The starting design is a 117-residue nanobody (VHH) directed at a BolA family transcriptional regulator from Alphaproteobacteria. All structures and outcomes here are computed, with each verdict resting on the score of a predicted interface and none on an experiment.

Target: MGLEQQINDALVSALSPTALAVINESHKHAGHSGDDGSGESHWRVEITAPALDGKSRIAKHRAIHAALGTDIIGRIHALSLQIS

Starting design: EVQLVESGGGLVQPGGSLTLSCAASGFTFSDYWMAWYRQAPGKKRELVAFIYDDGGTSYMDSVKGRFTISRDNAKNSVYLQMNSLRAEDTAVYYCAASEIETFETSWGQGTLVTVSS

Computed backbone of the complex, before any changes:
């Protein structure tokens, strides 16, 4: 199972989003210091989830980080979040 | 600029203990989540332990109950207490800082831990 699918499944399972897009942005960082050559290092997540309502911005970020878990977090270099 | 300097690595026998230390500078420490990663020869770097800005922690399954991550915000320092060490824990250990806003991760130069009889 690819990392895109794993990110998707983890966020769906933990947060039950009403809207979710998981976008691989690793190609935008090819040849830069953050590029590990995997093609799976940089991601964008656009998410709407009632479970995040009422949380501060940092608490929303932490909830998403926790939903991904140590395995997924350990495999990425950066994650851009758009939370609506 | 983010600077992370690890220390405390060395040779230890199976069942032994080590404490790794990481001195951080060049950034606002409270704006970052801190972690330890490790990389064994021929393997991908893996996240070992993570500590949030509020002190909450998370661990990879194989180290739970044996390793403890902690942070001292007054000293801009992160620690990894490693107990009950096994040969499989042999790796270069990297201190890491992840920016809360982007999860972007920076790593230090690493400290070698060798677990061998």
């Amino acid at each position: 199972m690819g990392l895109e699918q794993q990110i998707n499944d983890a966020l769906v399972s933990a947060l039950s989003p009403t809207a979710l897009a998981v976008i691989n942005e690793s190609h935008k960082h090819a040849g830069h210091s953050g590029d590990d050559g995997s093609g799976e290092s940089h991601w964008r997540v656009e998410i709407t989830a009632p479970a995040l309502d009422g949380k501060s911005r940092i608490a929303k970020h932490r909830a998403i980080h926790a939903a991904l878990g140590t395995d997924i977090i350990g495999r990425i270099h950066a994650l851009s979040l758009q939370i609506s | 600029e983010v600077q992370l300097v690890e220390s405390g690595g060395g040779l230890v026998q199976p069942g032994g203990s080590l404490t790794l230390s990481c001195a951080a500078s060049g950034f606002t420490f409270s704006d970052y989540w801190m972690a330890w990663y490790r990389q064994a020869p021929g393997k991908k770097r893996e996240l070992v332990a993570f500590i949030y800005d509020d002190g909450g922690t998370s661990y990879m399954d194989s180290v739970k109950g044996r390793f403890t991550i902690s942070r001292d915000n007054a000293k801009n320092s992160v620690y990894l207490q490693m107990n009950s060490l096994r040969a499989e824990d042999t790796a270069v250990y990297y201190c890491a800082a992840s920016e809360i806003e982007t999860f972007e991760t920076s790593w230090g130069q690493g400290t070698l831990v060798t677990v061998s009889s």

Residues are numbered sequentially along each chain, without an antibody numbering scheme. The binder's W33 (CDR1) and F50, Y52 and D54 (CDR2) gather around the target helix that carries H61, R62 and H65. CDR3 runs from target R57 and I58 to the edge of a strand, where binder T102 and T105 form main-chain hydrogen bonds with target L79 and H77. The framework also takes part, with Y37, L47 and W107 covering a patch made of target T70, I73, G74 and H77. Each step makes one substitution in the parent, the best design so far.

## Step 1: E104L

Binder E104, in CDR3, only grazes target H77 and A78. With leucine in its place, predicted binding is essentially unchanged. L104 rests against target A78, but this small nonpolar contact apparently adds little, and the glutamate stays.

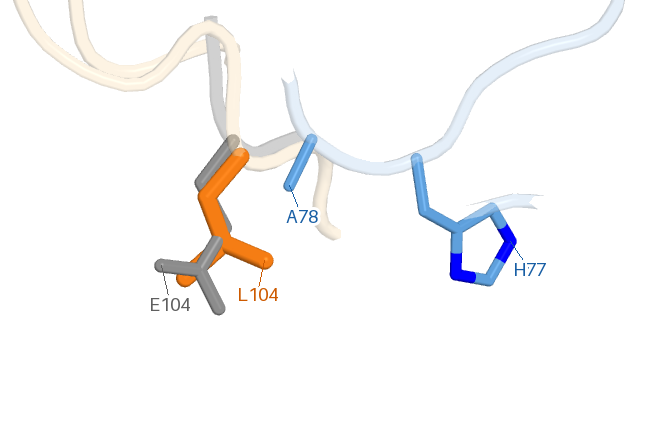
E104L beside target H77 and A78, with the old side chain in gray, the new one in orange and target residues in blue. Throughout, dashed lines are the polar contacts of just the one model drawn; the description keeps to bonds found in a majority of the models.

## Step 2: D54W

Tryptophan replaces the CDR2 aspartate that forms a salt bridge with target R62. The variant comes out far behind in the prediction. The model cannot place the binder reliably, so the cause is uncertain, though a large ring may be hard to accommodate beside the arginine.

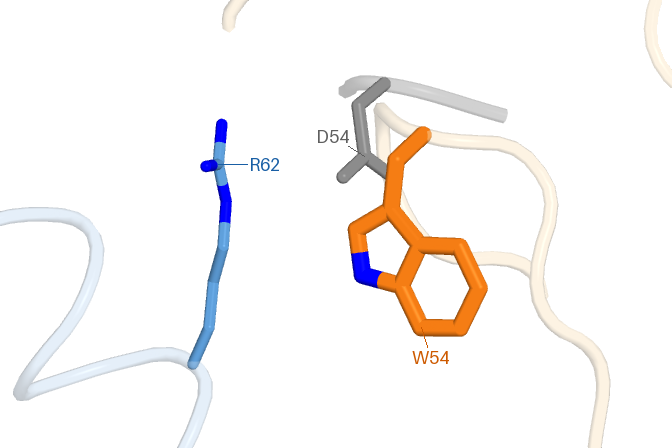
D54W shown with target R62.

## Step 3: E101W

In CDR3, E101 pairs its charge with target R57. A tryptophan here finishes about level with the parent and is not kept. The ring lies against target R57, I58 and H61, while binder I100 loses its backbone hydrogen bond to target H61. The added packing may roughly repay the lost polar contacts.

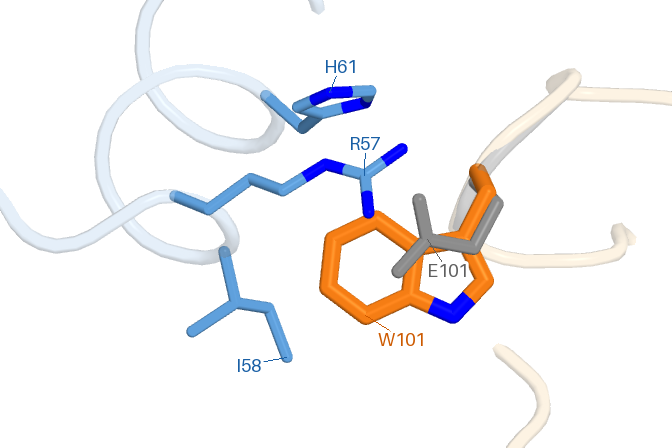
E101W with target R57, I58 and H61.

## Step 4: Y52A

Binder Y52, in CDR2, leans on target R62 and H65 and hydrogen bonds to the histidine. Cutting it back to alanine is expected to reduce affinity sharply. No dependable pose emerges, which suggests that the tyrosine helps seat CDR2 on the helix.

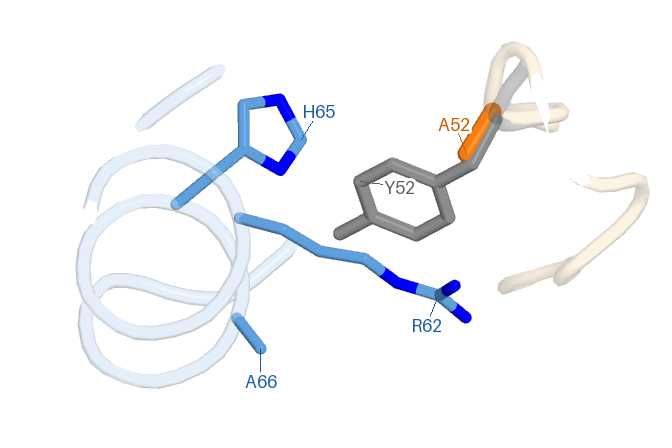
Y52A laid onto the parent's pose, with target R62, H65 and A66.

## Step 5: T105K

Lysine replaces T105 of CDR3, whose main chain hydrogen bonds to that of target H77. Predicted binding is improved, and this variant becomes the parent. K105 bonds to the backbone of target I73 and I76, and binder E104 now meets target H77 with both packing and a hydrogen bond. The long side chain probably lets its amine reach carbonyls exposed at the end of a target helix, a favorable place for a positive charge.

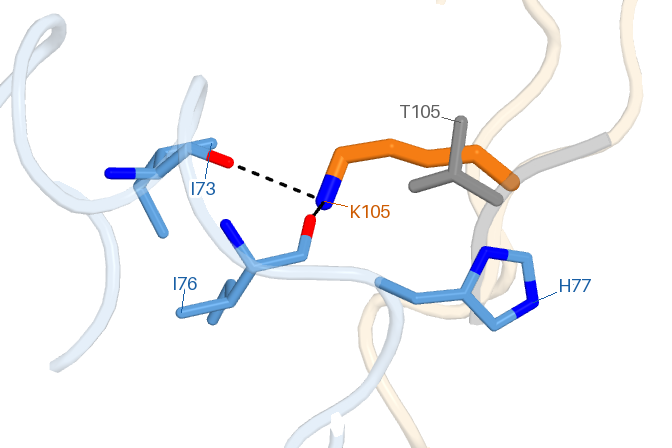
T105K with target I73, I76 and H77.

## Step 6: E101Y

The CDR3 glutamate that pairs with target R57 now becomes tyrosine. The score hardly moves, so the parent stands. Y101 contacts target R57, I58 and H61 and takes over the backbone hydrogen bond to H61 from binder I100, while binder F103 loses touch with target L81. As with tryptophan, gains and losses seem to cancel.

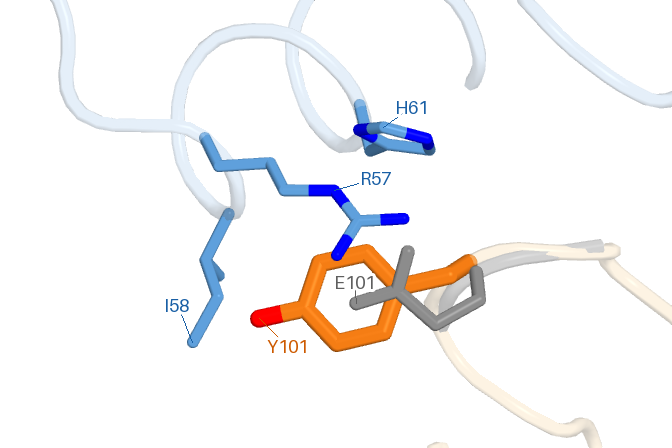
E101Y alongside target R57, I58 and H61.

## Step 7: S58N

Binder S58, in CDR2, sits just within reach of target T70. Asparagine is expected neither to help nor to hurt. It makes fuller contact with the threonine, but probably too near the rim of the interface to matter, and serine is retained.

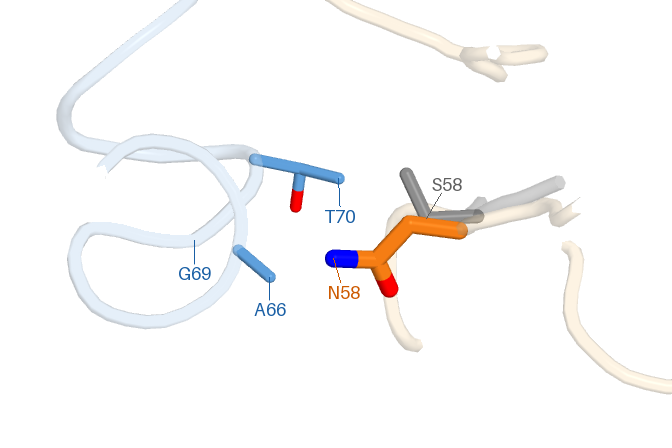
S58N near target A66, G69 and T70.

## Step 8: W33S

The indole of W33, in CDR1, spans target H61, R62 and H65. With serine there, predicted binding is greatly reduced. The model finds no convincing arrangement of the complex, plausibly because a small polar side chain cannot replace so broad a packing surface.

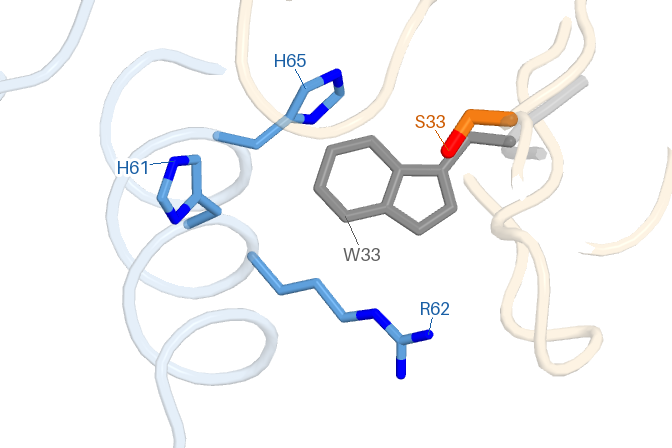
W33S with target H61, R62 and H65.

## Step 9: W33Y

The same tryptophan, lying across target H61, R62 and H65, is exchanged for tyrosine. This variant is far inferior by the score. Y33 keeps only the contact with target H65. Binder E101 moves against target H61 and takes its hydrogen bond from I100, and binder E104 loses its bond to target H77. An aromatic ring alone appears insufficient, and the width of the indole is probably what counts.

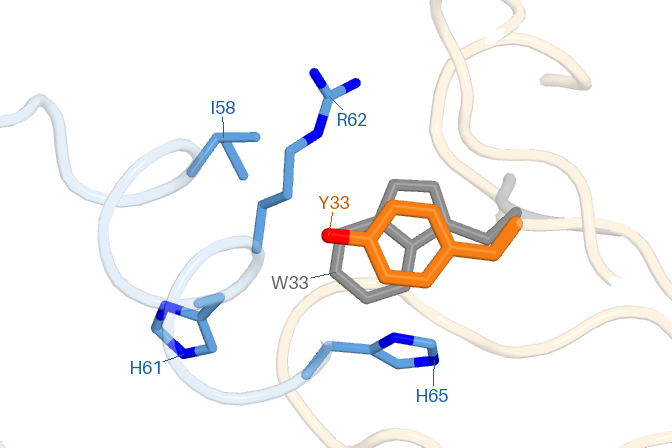
W33Y with target I58, H61, R62 and H65.

## Step 10: F103L

Binder F103, in CDR3, fits between helix and strand, touching target H65, I73, L79 and L81. Leucine is expected to hurt badly. It reaches target H65 and L79 but neither I73 nor L81, and the hydrogen bond from binder E104 to target H77 disappears. Although hydrophobic, leucine seems too short to fill this pocket.

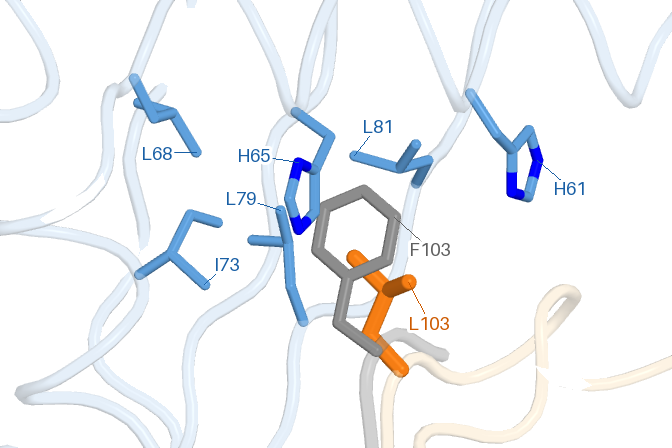
F103L among target H61, H65, L68, I73, L79 and L81.

## Step 11: D54G

Glycine removes the CDR2 side chain that forms the salt bridge with target R62. Predicted binding stays about the same, and the substitution is not carried forward. G54 has no consistent target contact, but neighboring D53 picks up the salt bridge. Binder Y52 also gains a hydrogen bond to the backbone of target A66, and binder I100 settles against target H61. The charge at position 54 thus looks dispensable when a neighbor can supply it.

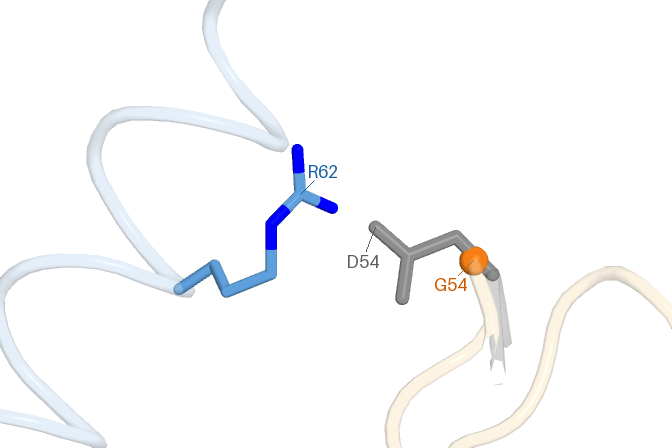
D54G next to target R62.

## Step 12: Y52F

This substitution takes only the hydroxyl from Y52, the CDR2 residue that lies against target R62 and H65 and hydrogen bonds to the latter. It comes out behind in the prediction. The ring keeps both packing contacts, but the hydrogen bond is gone, as is the one between binder E104 and target H77. Since the penalty is milder than with alanine, ring and hydroxyl probably each contribute.

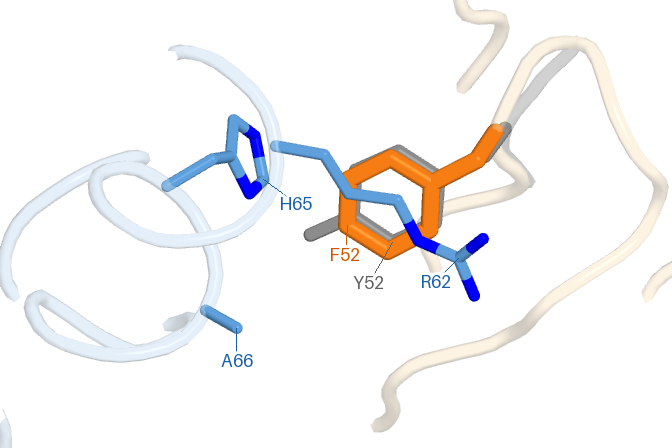
Y52F with target R62, H65 and A66.

## Step 13: Y52L

Leucine now replaces the CDR2 tyrosine, with its packing against target R62 and H65 and its bond to H65. Predicted affinity falls steeply. The binder has no well-defined pose, suggesting that a branched aliphatic group cannot stand in for a flat ring on this surface.

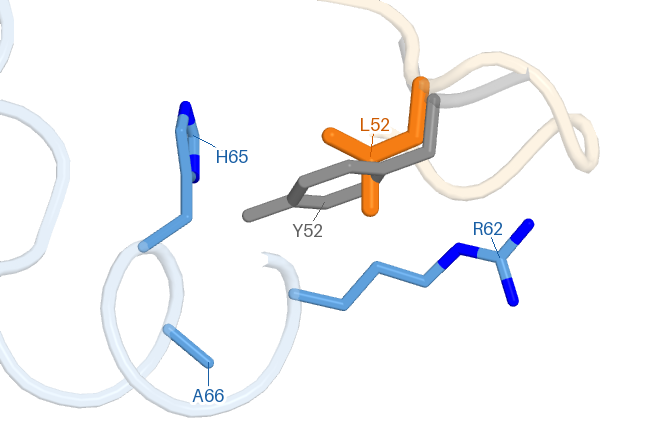
Y52L beside target R62, H65 and A66.

## Step 14: D54N

Binder D54, the CDR2 salt-bridge partner of target R62, becomes its neutral amide. The variant comes out ahead in the prediction and is the new parent, carrying T105K+D54N. N54 stays against target R62, binder D53 takes up the salt bridge, and binder Y52 adds a hydrogen bond to the backbone of target A66. Glycine produces those last two changes without a net gain, so asparagine's advantage may lie in allowing them while still touching the arginine.

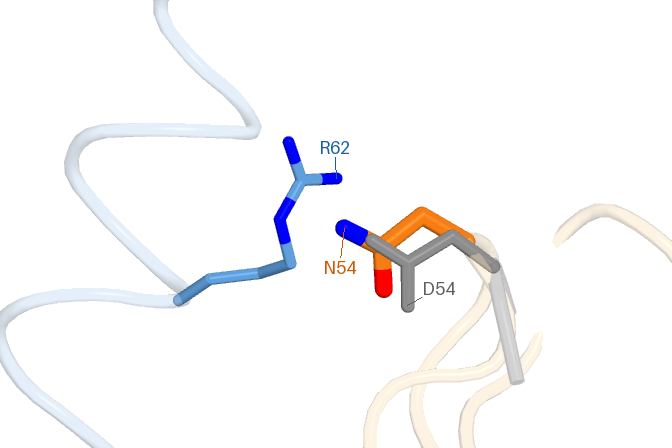
D54N with target R62.

## Step 15: K105R

In the current parent, K105 of CDR3 hydrogen bonds to the backbone of target I76. Arginine, with the same charge, is expected to reduce affinity severely. R105 bonds to the backbone of target I76 and H77 and lies along H77, yet contacts fail elsewhere. Binder Y37 leaves target G74, binder F103 leaves target L81, and binder I100 loses its bond to target H61. Making room for the larger guanidinium group may shift the whole binder.

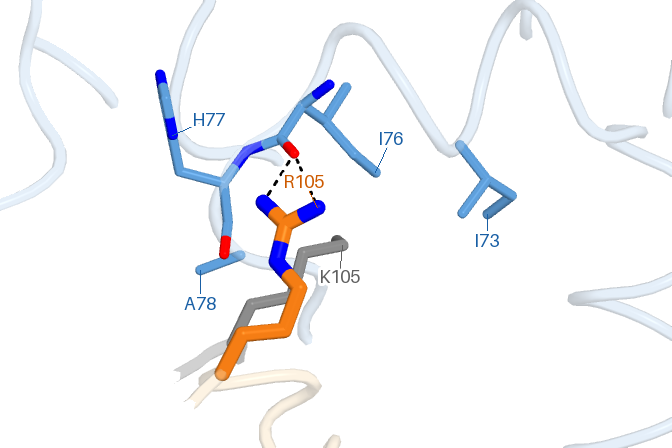
K105R with target I73, I76, H77 and A78.

## Step 16: Y52K

Binder Y52 now hydrogen bonds to target H65 and the backbone of A66, as well as resting on R62 and H65. Lysine at this CDR2 position is far inferior by the score. The model yields no trustworthy pose. Loss of the ring and hydroxyl is the likely cause, perhaps compounded by a positive charge next to target R62.

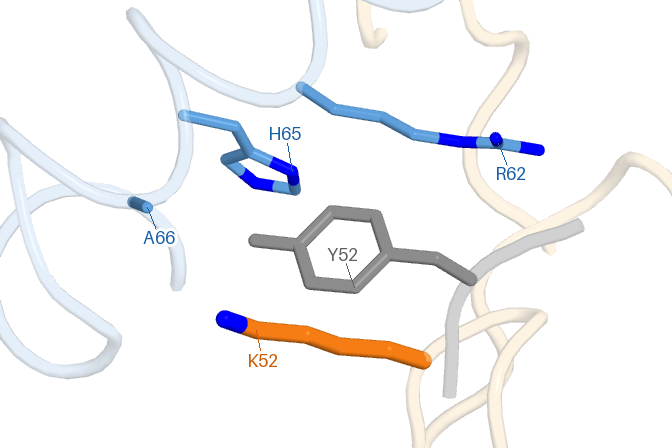
Y52K shown with target R62, H65 and A66.

## Step 17: N54Y

Tyrosine replaces the CDR2 asparagine that sits against target R62. Predicted binding is much reduced. Y54 still touches the arginine, so the contacts do not explain the drop. Together with the tryptophan result, it suggests that this position tolerates bulky aromatics poorly.

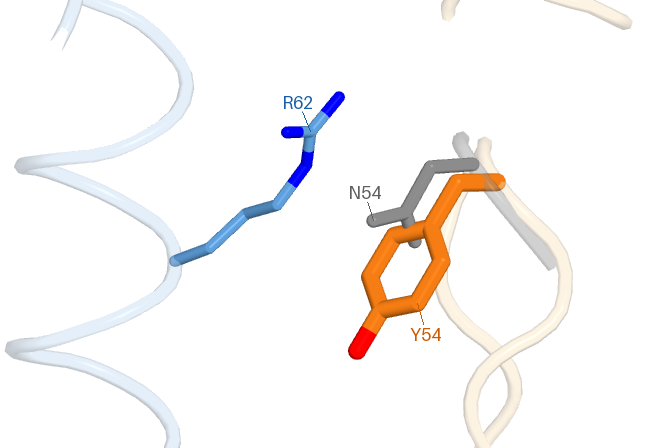
N54Y beside target R62.

## Step 18: D53E

Binder D53, which now holds the salt bridge from CDR2 to target R62, is lengthened to glutamate. The prediction puts the two designs about even, and aspartate stays. E53 keeps the salt bridge and adds some packing against the arginine, so either acid appears able to serve.

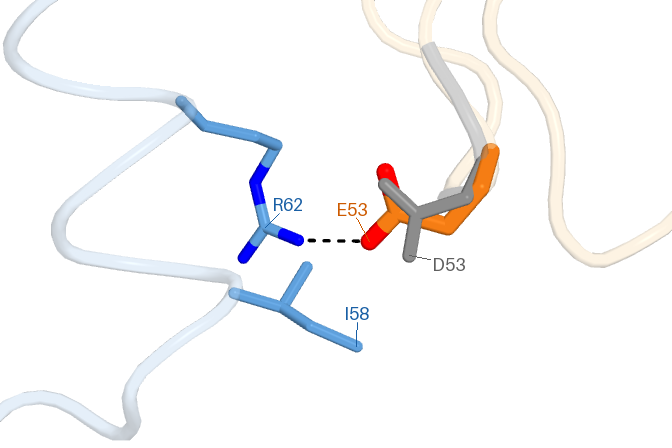
D53E with target I58 and R62.

## Step 19: E101I

Isoleucine takes the place of E101, the CDR3 partner of target R57. The substitution is expected to hurt and is not kept. I101 touches target R57 and H61 but cannot form the salt bridge. Unlike tryptophan and tyrosine it does not reach target I58, so it may offer too little packing in exchange, although those variants come from different parents.

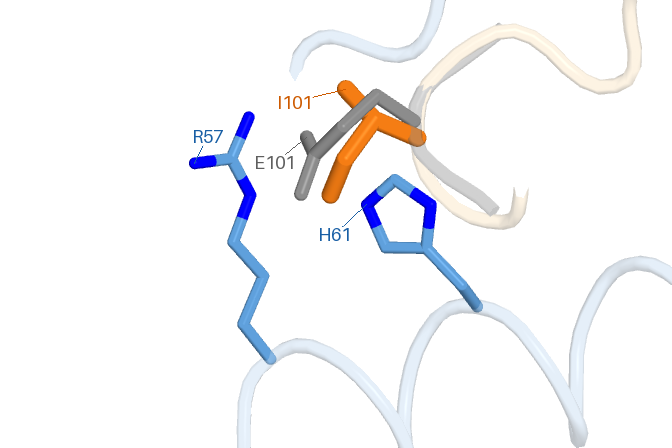
E101I with target R57 and H61.

## The resulting design

The best design overall is T105K+D54N. It is far superior to the starting design by the score, and its interface is predicted with confidence.

Final design: EVQLVESGGGLVQPGGSLTLSCAASGFTFSDYWMAWYRQAPGKKRELVAFIYDNGGTSYMDSVKGRFTISRDNAKNSVYLQMNSLRAEDTAVYYCAASEIETFEKSWGQGTLVTVSS

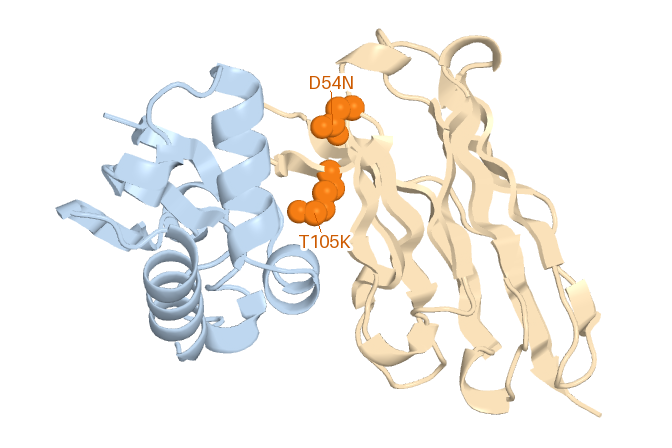
The whole final complex, with the target in pale blue, the binder in pale orange and the side chains changed by T105K+D54N as orange spheres.

## What the target wants

The predictions favor a binder built around three aromatic side chains, all touching target H65. Position 33 calls for tryptophan's breadth across the helix, position 52 for both the ring and the hydroxyl of tyrosine, and position 103 for a phenylalanine that reaches target I73, L79 and L81. Every replacement tried at these sites lowers predicted binding, even the conservative ones.

Around that core, the model prefers an acid at binder position 53 to pair with target R62, a compact neutral asparagine at 54, and lysine at 105 to bond with the target backbone at I76. Binder position 101 accepts either glutamate or a large aromatic opposite target R57, while 58 and 104 are indifferent to the one substitution tried at each.

The predictions argue against bulky rings at 54, isoleucine at 101 and arginine at 105. Extra contacts at a substituted residue are a poor guide by themselves, because a local gain can come with losses across the rest of the interface.